Q: How does a small helical binder cover a site that mixes greasy side chains, an exposed loop and scattered charges? The target is a hemerythrin domain-containing protein from Methanomassiliicoccus luminyensis.

Target sequence: MCGAVRRPMMDLFEMIRKEHKEIMKATERLIGSDPADRVDTMGDLIVRALTHMSAEEHSIYPAIEQLQGVYRSIGLRNEEDHYMARAVLNDLLYKGLDHEHWTAKLQLLRDLFQRHMESEEDITFGAIAGHFTQEEINELADKYRKTQAELTRVGVPASTMANR

Starting minibinder: DEEEDEEEDEELIEELIEYMKKLFKEFKKELKKLKKEIKKAKKDDEKRRKLEEEYRRLASEAFKTFINAQDALMKILKRKR

Here is the predicted structure of the unmutated complex.
Amino acid sequence: MCGAVRRPMMDLFEMIRKEHKEIMKATERLIGSDPADRVDTMGDLIVRALTHMSAEEHSIYPAIEQLQGVYRSIGLRNEEDHYMARAVLNDLLYKGLDHEHWTAKLQLLRDLFQRHMESEEDITFGAIAGHFTQEEINELADKYRKTQAELTRVGVPASTMANR
Amino acid sequence: DEEEDEEEDEELIEELIEYMKKLFKEFKKELKKLKKEIKKAKKDDEKRRKLEEEYRRLASEAFKTFINAQDALMKILKRKR
């Protein structure tokens, strides 16, 4: 289907997969960075990860949680993964960018992100596709975009985005 | 009722955003200042190390502030459910 049916906007699943890849790249870059570069690389991760997670929590997870049984549980599990990711990010900030456990905690965060994102892209996307019409999925994409846009209006902390 | 609450929420959002933009501008200004002081202290290892610690500490404060700001904004956005 090379270019035959192209929408001007990226669909919901494509947007989230792309953001997941960017978060994983930011995480790996931070793991590999020298202490001198940690401020910029940490900021990129925080902005990307928090904005993405909040956008999902305001769009797709409420929608999944309206479903019954195992599908509701999928949404609740995704929210718990986000809670744990936030807890690790906060602990990294409170202990400091040069703390001796910094690398180990960041590797834990990477493993959490990897497991969460693989499960989401497999199981959660399937639940959405199986229970919502294309129009409803487009509405979720709009809500994800709008939430993300609103959250980025807060600004960029420090010189984290490398807006050189 | 709902229209009035929605208008108040939009005003709160705008006030929060303007406040945070100003605050992050000040964080960036201070971080740039510290970076220049670190470069000036190249030959004084003790002074440079202390300045680098302060630089990372202030950056962490900015990140924590960003997290809190997004949490506050999310609370307002969730009231529309």

A: It has to bury nonpolar surface without stranding polar groups, here using two helices. All structures and outcomes that follow are computed predictions, with nothing measured in a laboratory.

Q: What does M74N do in the binder's second helix?

A: The prediction is essentially unchanged, so the parent sequence, meaning the best design so far, stays. Methionine lies against target S54, H58 and L151. Asparagine gives up L151 but hydrogen-bonds to S54 and H58, plausibly an even trade.

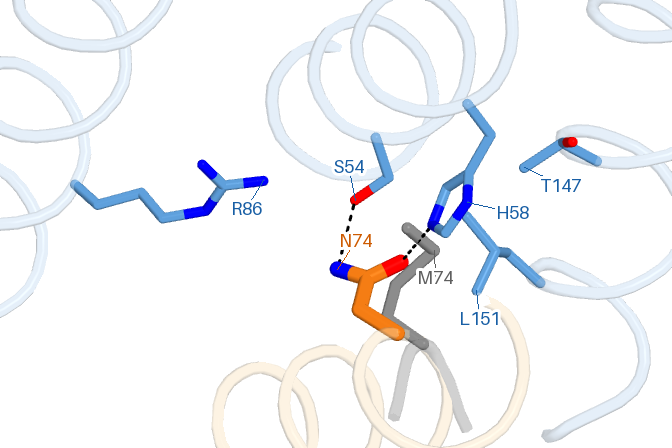
M74N beside target S54, H58 and L151, with the old side chain gray, the new one orange and target residues blue. Throughout, dashed lines are the polar contacts of just the one model drawn; the text counts only contacts that most of the models share.

Q: And K28A/A62V/L77E?

A: This mutant comes out far behind in the prediction and is dropped. In the parent sequence, K28 hydrogen-bonds to the target's V156 backbone, A62 touches target P157, and L77 meets target E150. Glutamate might repel E150, but the mutant cannot be placed reliably, and no single substitution can be blamed.

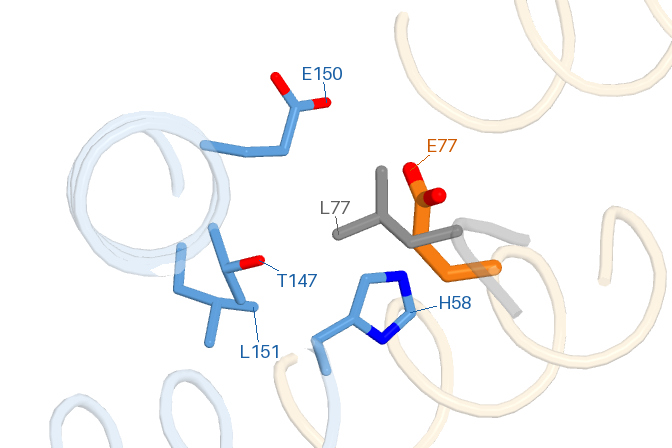
L77E near target H58, T147, E150 and L151.

Q: What about I17A/K28F/L77I?

A: The modelled interface deteriorates sharply, and the parent sequence stays. Binder A17 and I77 still reach target R153 and E150, respectively, but F28 loses lysine's hydrogen bond and finds no lasting partner. Binder L31 and F63 also lose target A158 and P157, suggesting a looser hold on that loop.

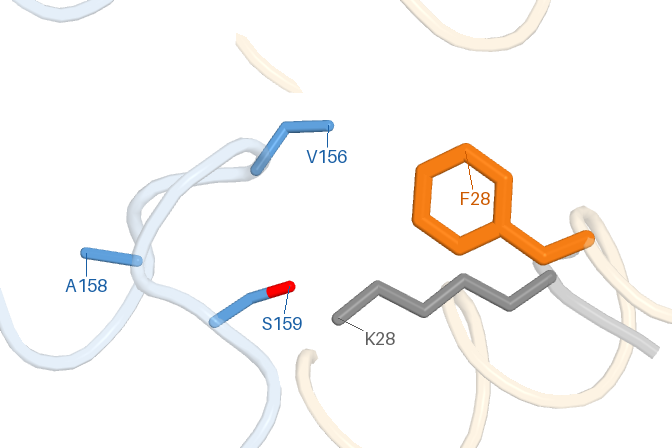
K28F beside target V156, A158 and S159.

Q: How does E14T fare in the first helix?

A: It is expected to be a weaker binder and is not kept. Glutamate forms a salt bridge with target R153, which short, neutral threonine cannot replace. A new hydrogen bond from binder S60 to the target's L93 backbone apparently fails to compensate.

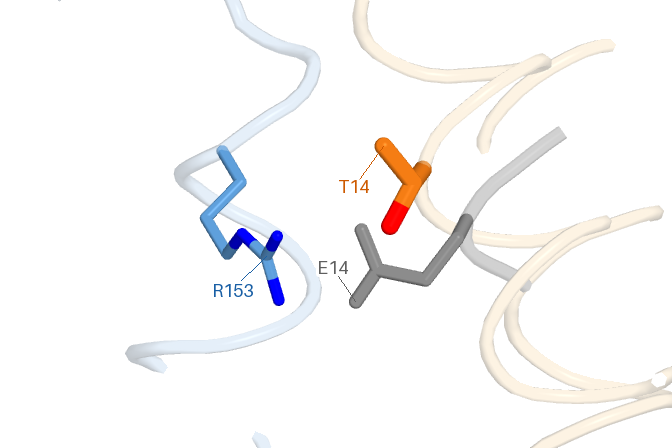
E14T and target R153.

Q: What happens with Q70V?

A: The modelled interface improves, and this becomes the parent sequence. Glutamine, in the second helix, hydrogen-bonds to target T51 and the L151 backbone. Valine simply rests against L151, while binder I67 gains target I46. Perhaps those hydrogen bonds do not repay the cost of taking an amide out of water.

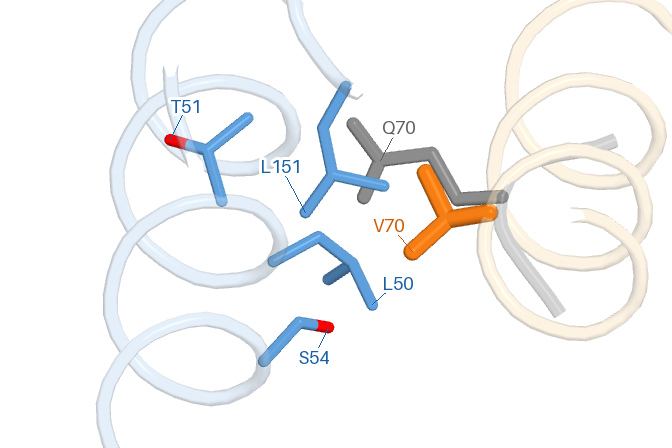
Q70V among target L50, T51, S54 and L151.

Q: And I13N/I17W/F63R?

A: It falls far behind in the prediction and is discarded, with no dependable bound arrangement. Beforehand, binder I13 grazes target E150, I17 lies against target R153, and F63 sits among target V39, M42, G43 and L93. Burying a charge in that greasy patch is probably costly, though the other substitutions may contribute.

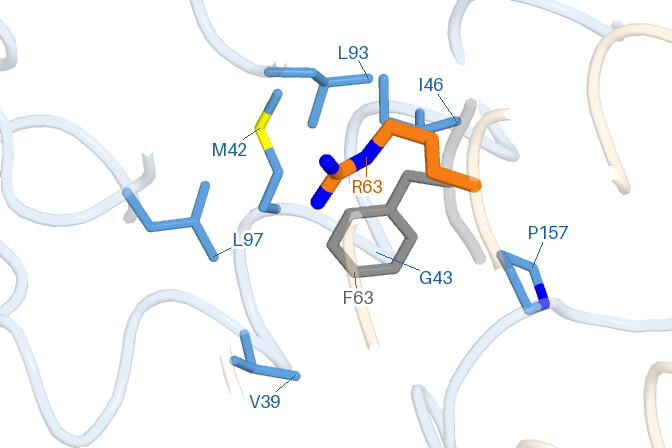
F63R laid onto the earlier design's pose, near target V39, M42, I46 and L93.

Q: What does E10Q/K80M/R81D do?

A: It comes out ahead in the prediction, and all three substitutions carry forward. At the binder's tail, R81 has no stable partner in the parent sequence, whereas D81 forms a salt bridge with target K143 and a hydrogen bond with target H58. Binder Q10 only brushes target E150, and position 80 stays unengaged. Charge matching is a likely explanation, although R81D is not tested alone.

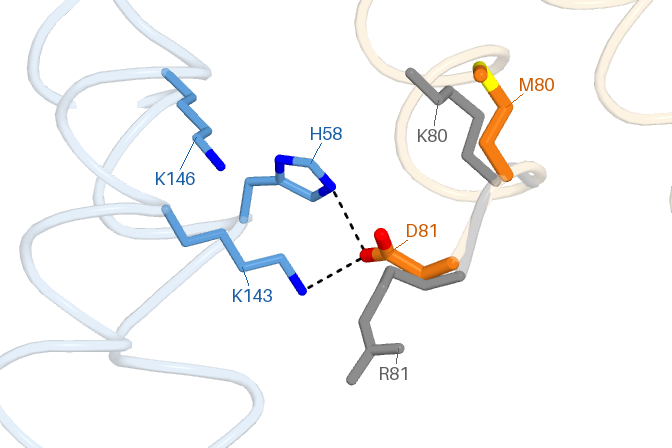
R81D and K80M with target H58, K143 and K146.

Q: How about L77M?

A: The prediction stays about level, so leucine remains. Methionine keeps the contact with target E150 and extends to H58 and L151, but that extra reach near the helix end brings no evident benefit.

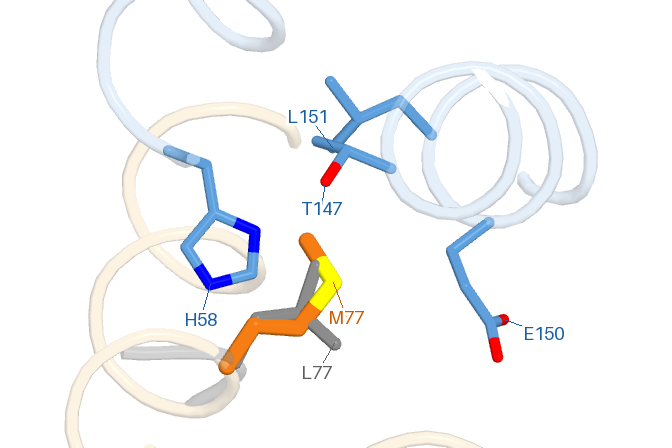
L77M near target H58, E150 and L151.

Q: And F24E/F27Y/I67M?

A: This is expected to be a much weaker binder and is set aside. Binder F24 covers the target stretch from V154 to P157. Glutamate hydrogen-bonds to target S159 but abandons V154 and G155. Binder Y27 settles against target P157, and M67 keeps target L50 while losing I46. Losing the aromatic cover may matter most, but the effects are entangled.

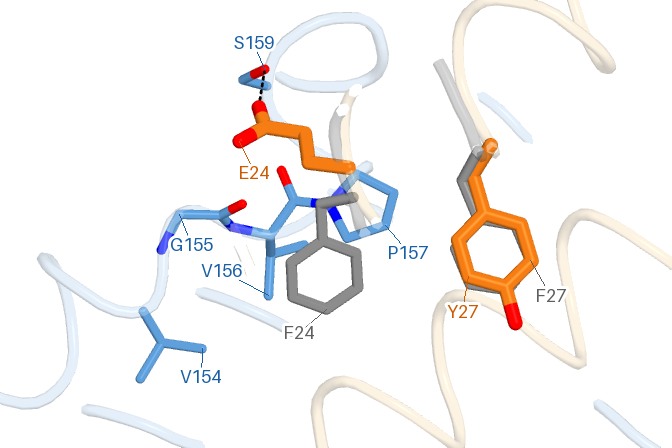
F24E and F27Y along target V154, G155, V156, P157 and S159.

Q: What does K64R change?

A: Little, in the prediction, and lysine stays. Both side chains lean on target L93. Arginine adds a hydrogen bond to its backbone, perhaps worth little when water can do the same.

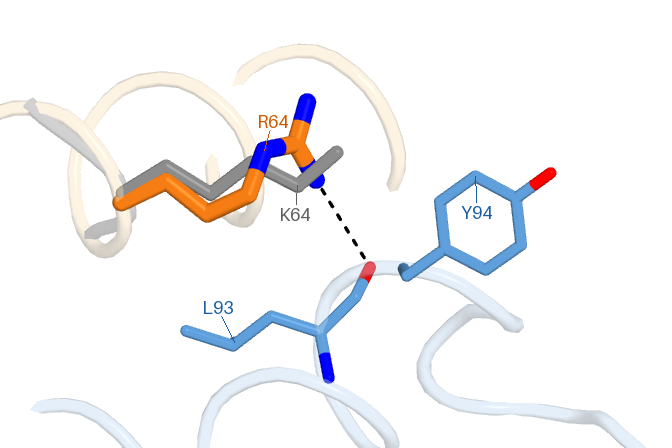
K64R beside target L93 and Y94.

Q: And A69K?

A: The modelled interface deteriorates, so alanine is retained. It lightly touches target V154, while lysine finds no regular partner. Elsewhere, binder K21 comes near the similarly charged target R153, and binder F24 and K28 lose some loop contacts, so the harm may be indirect.

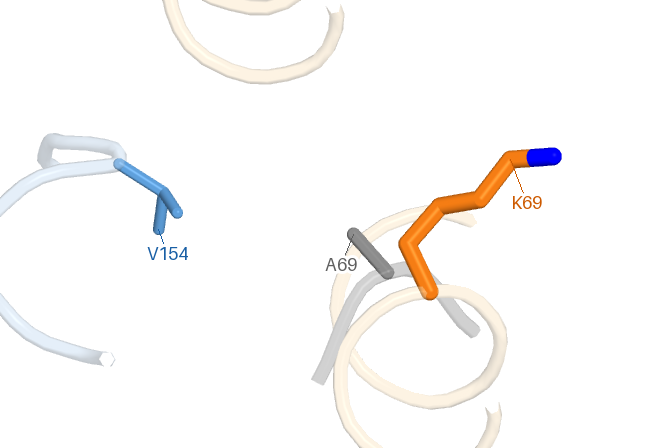
A69K and target V154.

Q: How does E14P/F63R/D81M fare?

A: The prediction puts it far behind, with no trustworthy placement, and it is dropped. It removes the salt bridges to target R153 and K143, puts proline in a helix, and again replaces the nonpolar F63 with a charge. Any of these could hurt.

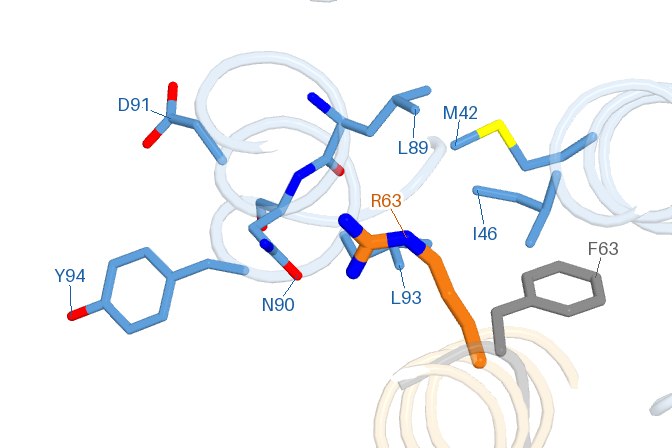
F63R with target M42, I46, L89, N90, L93 and Y94.

Q: What about F24I/F27Y/M74Q?

A: A weaker binder is expected, so the parent sequence stands. Binder I24 keeps target G155 and P157 but loses V154 and V156, and binder Y27 makes no consistent contact. Binder Q74 trades packing against target T147 and L151 for hydrogen bonds to S54, E57, H58 and R86. Those bonds may be too little to offset the reduced packing.

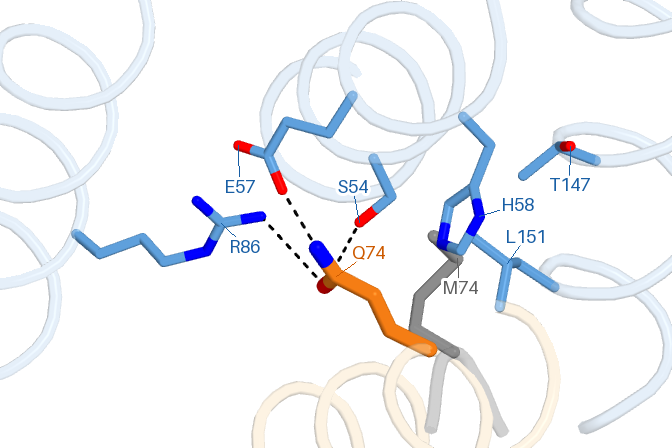
M74Q among target S54, E57, H58 and R86.

Q: And A62S/F63M/K64L?

A: This mutant comes out ahead in the prediction and becomes the parent sequence. Binder S62 keeps target P157 and adds a hydrogen bond to the A158 backbone. Binder M63 occupies phenylalanine's patch, gaining target I46 and losing A158. Binder L64 spreads from target L93 to N90 and Y94. A closer nonpolar fit and the new bond could both help, so the credit stays with the set.

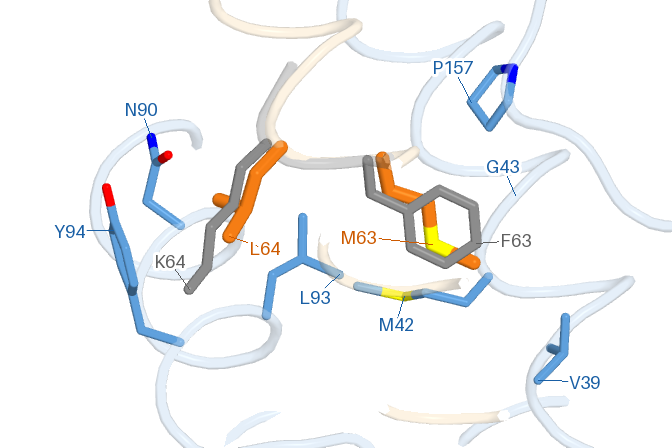
F63M and K64L against target V39, M42, N90, L93 and Y94.

Q: What does E53K do?

A: The modelled interface is about as good as before, and glutamate stays. Lysine removes a negative charge near target D98 but only skims that residue, suggesting this pairing matters little.

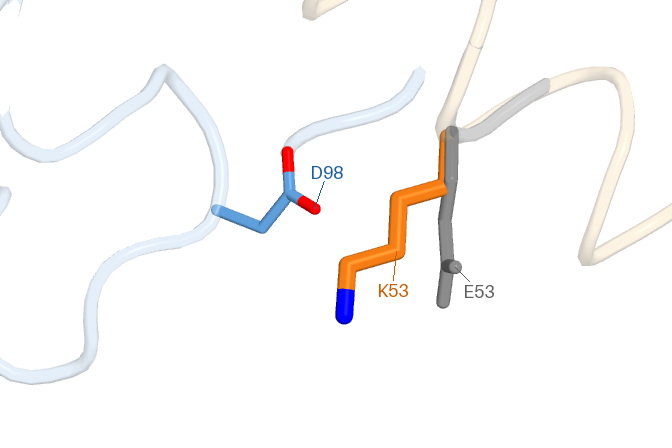
E53K and target D98.

Q: And E53K/I67M/L73V?

A: It roughly ties in the prediction and is not adopted. Binder K53 again skims target D98. Binder M67 adds target L89 and N90 to I46 and L50, while the smaller binder V73 keeps target L151 but loses E150. Gains and losses may cancel, or each may be small.

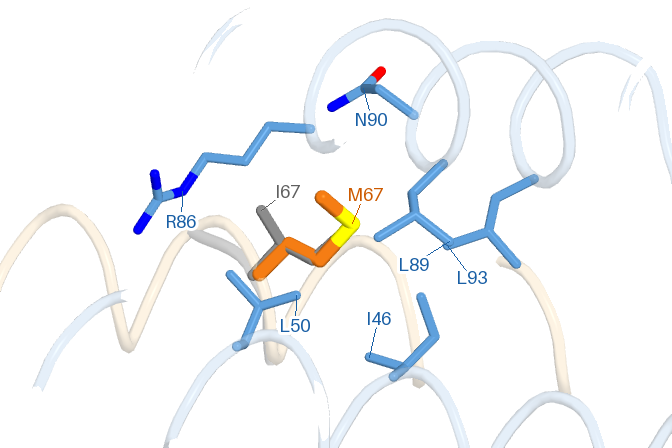
I67M among target I46, L50, L89 and N90.

Q: Which design is best overall?

A: The one carrying E10Q/A62S/F63M/K64L/Q70V/K80M/R81D. It comes out far ahead of the start in the prediction, with a confidently modelled interface.

Its sequence: DEEEDEEEDQELIEELIEYMKKLFKEFKKELKKLKKEIKKAKKDDEKRRKLEEEYRRLASESMLTFINAVDALMKILKRMD

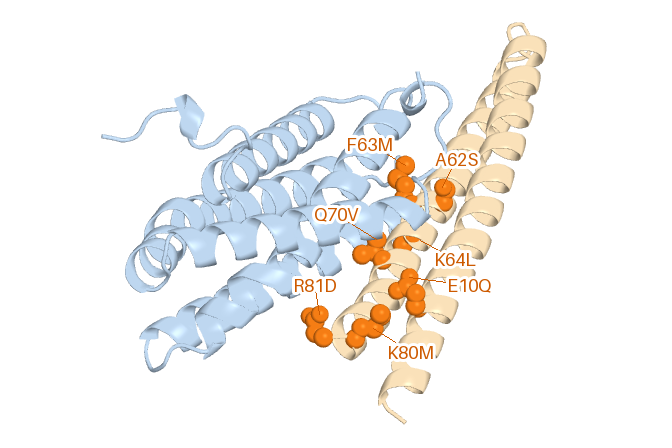
The final complex, with the target pale blue, the binder pale orange and side chains that differ from the start as orange spheres.

Q: What does this target want from a binder?

A: The predictions favor a nonpolar centre. Binder M63, L64 and I67 cover the target patch around M42, I46 and L93, binder V70 meets target L151, and the binder's aromatic F24 and F66 cover the target stretch from V154 to P157. Around that centre, the favored design has acids at binder positions 14 and 81, facing target R153 and K143, and a small hydrogen-bonding serine at 62. Binder positions 53, 74 and 77 tolerate some change, though extra contacts alone do not ensure a gain.

They argue against losing the acid at binder position 14 or putting lysine at 69. On the less direct evidence of combined substitutions, they also discourage arginine at 63 and replacing the binder's F24 or K28.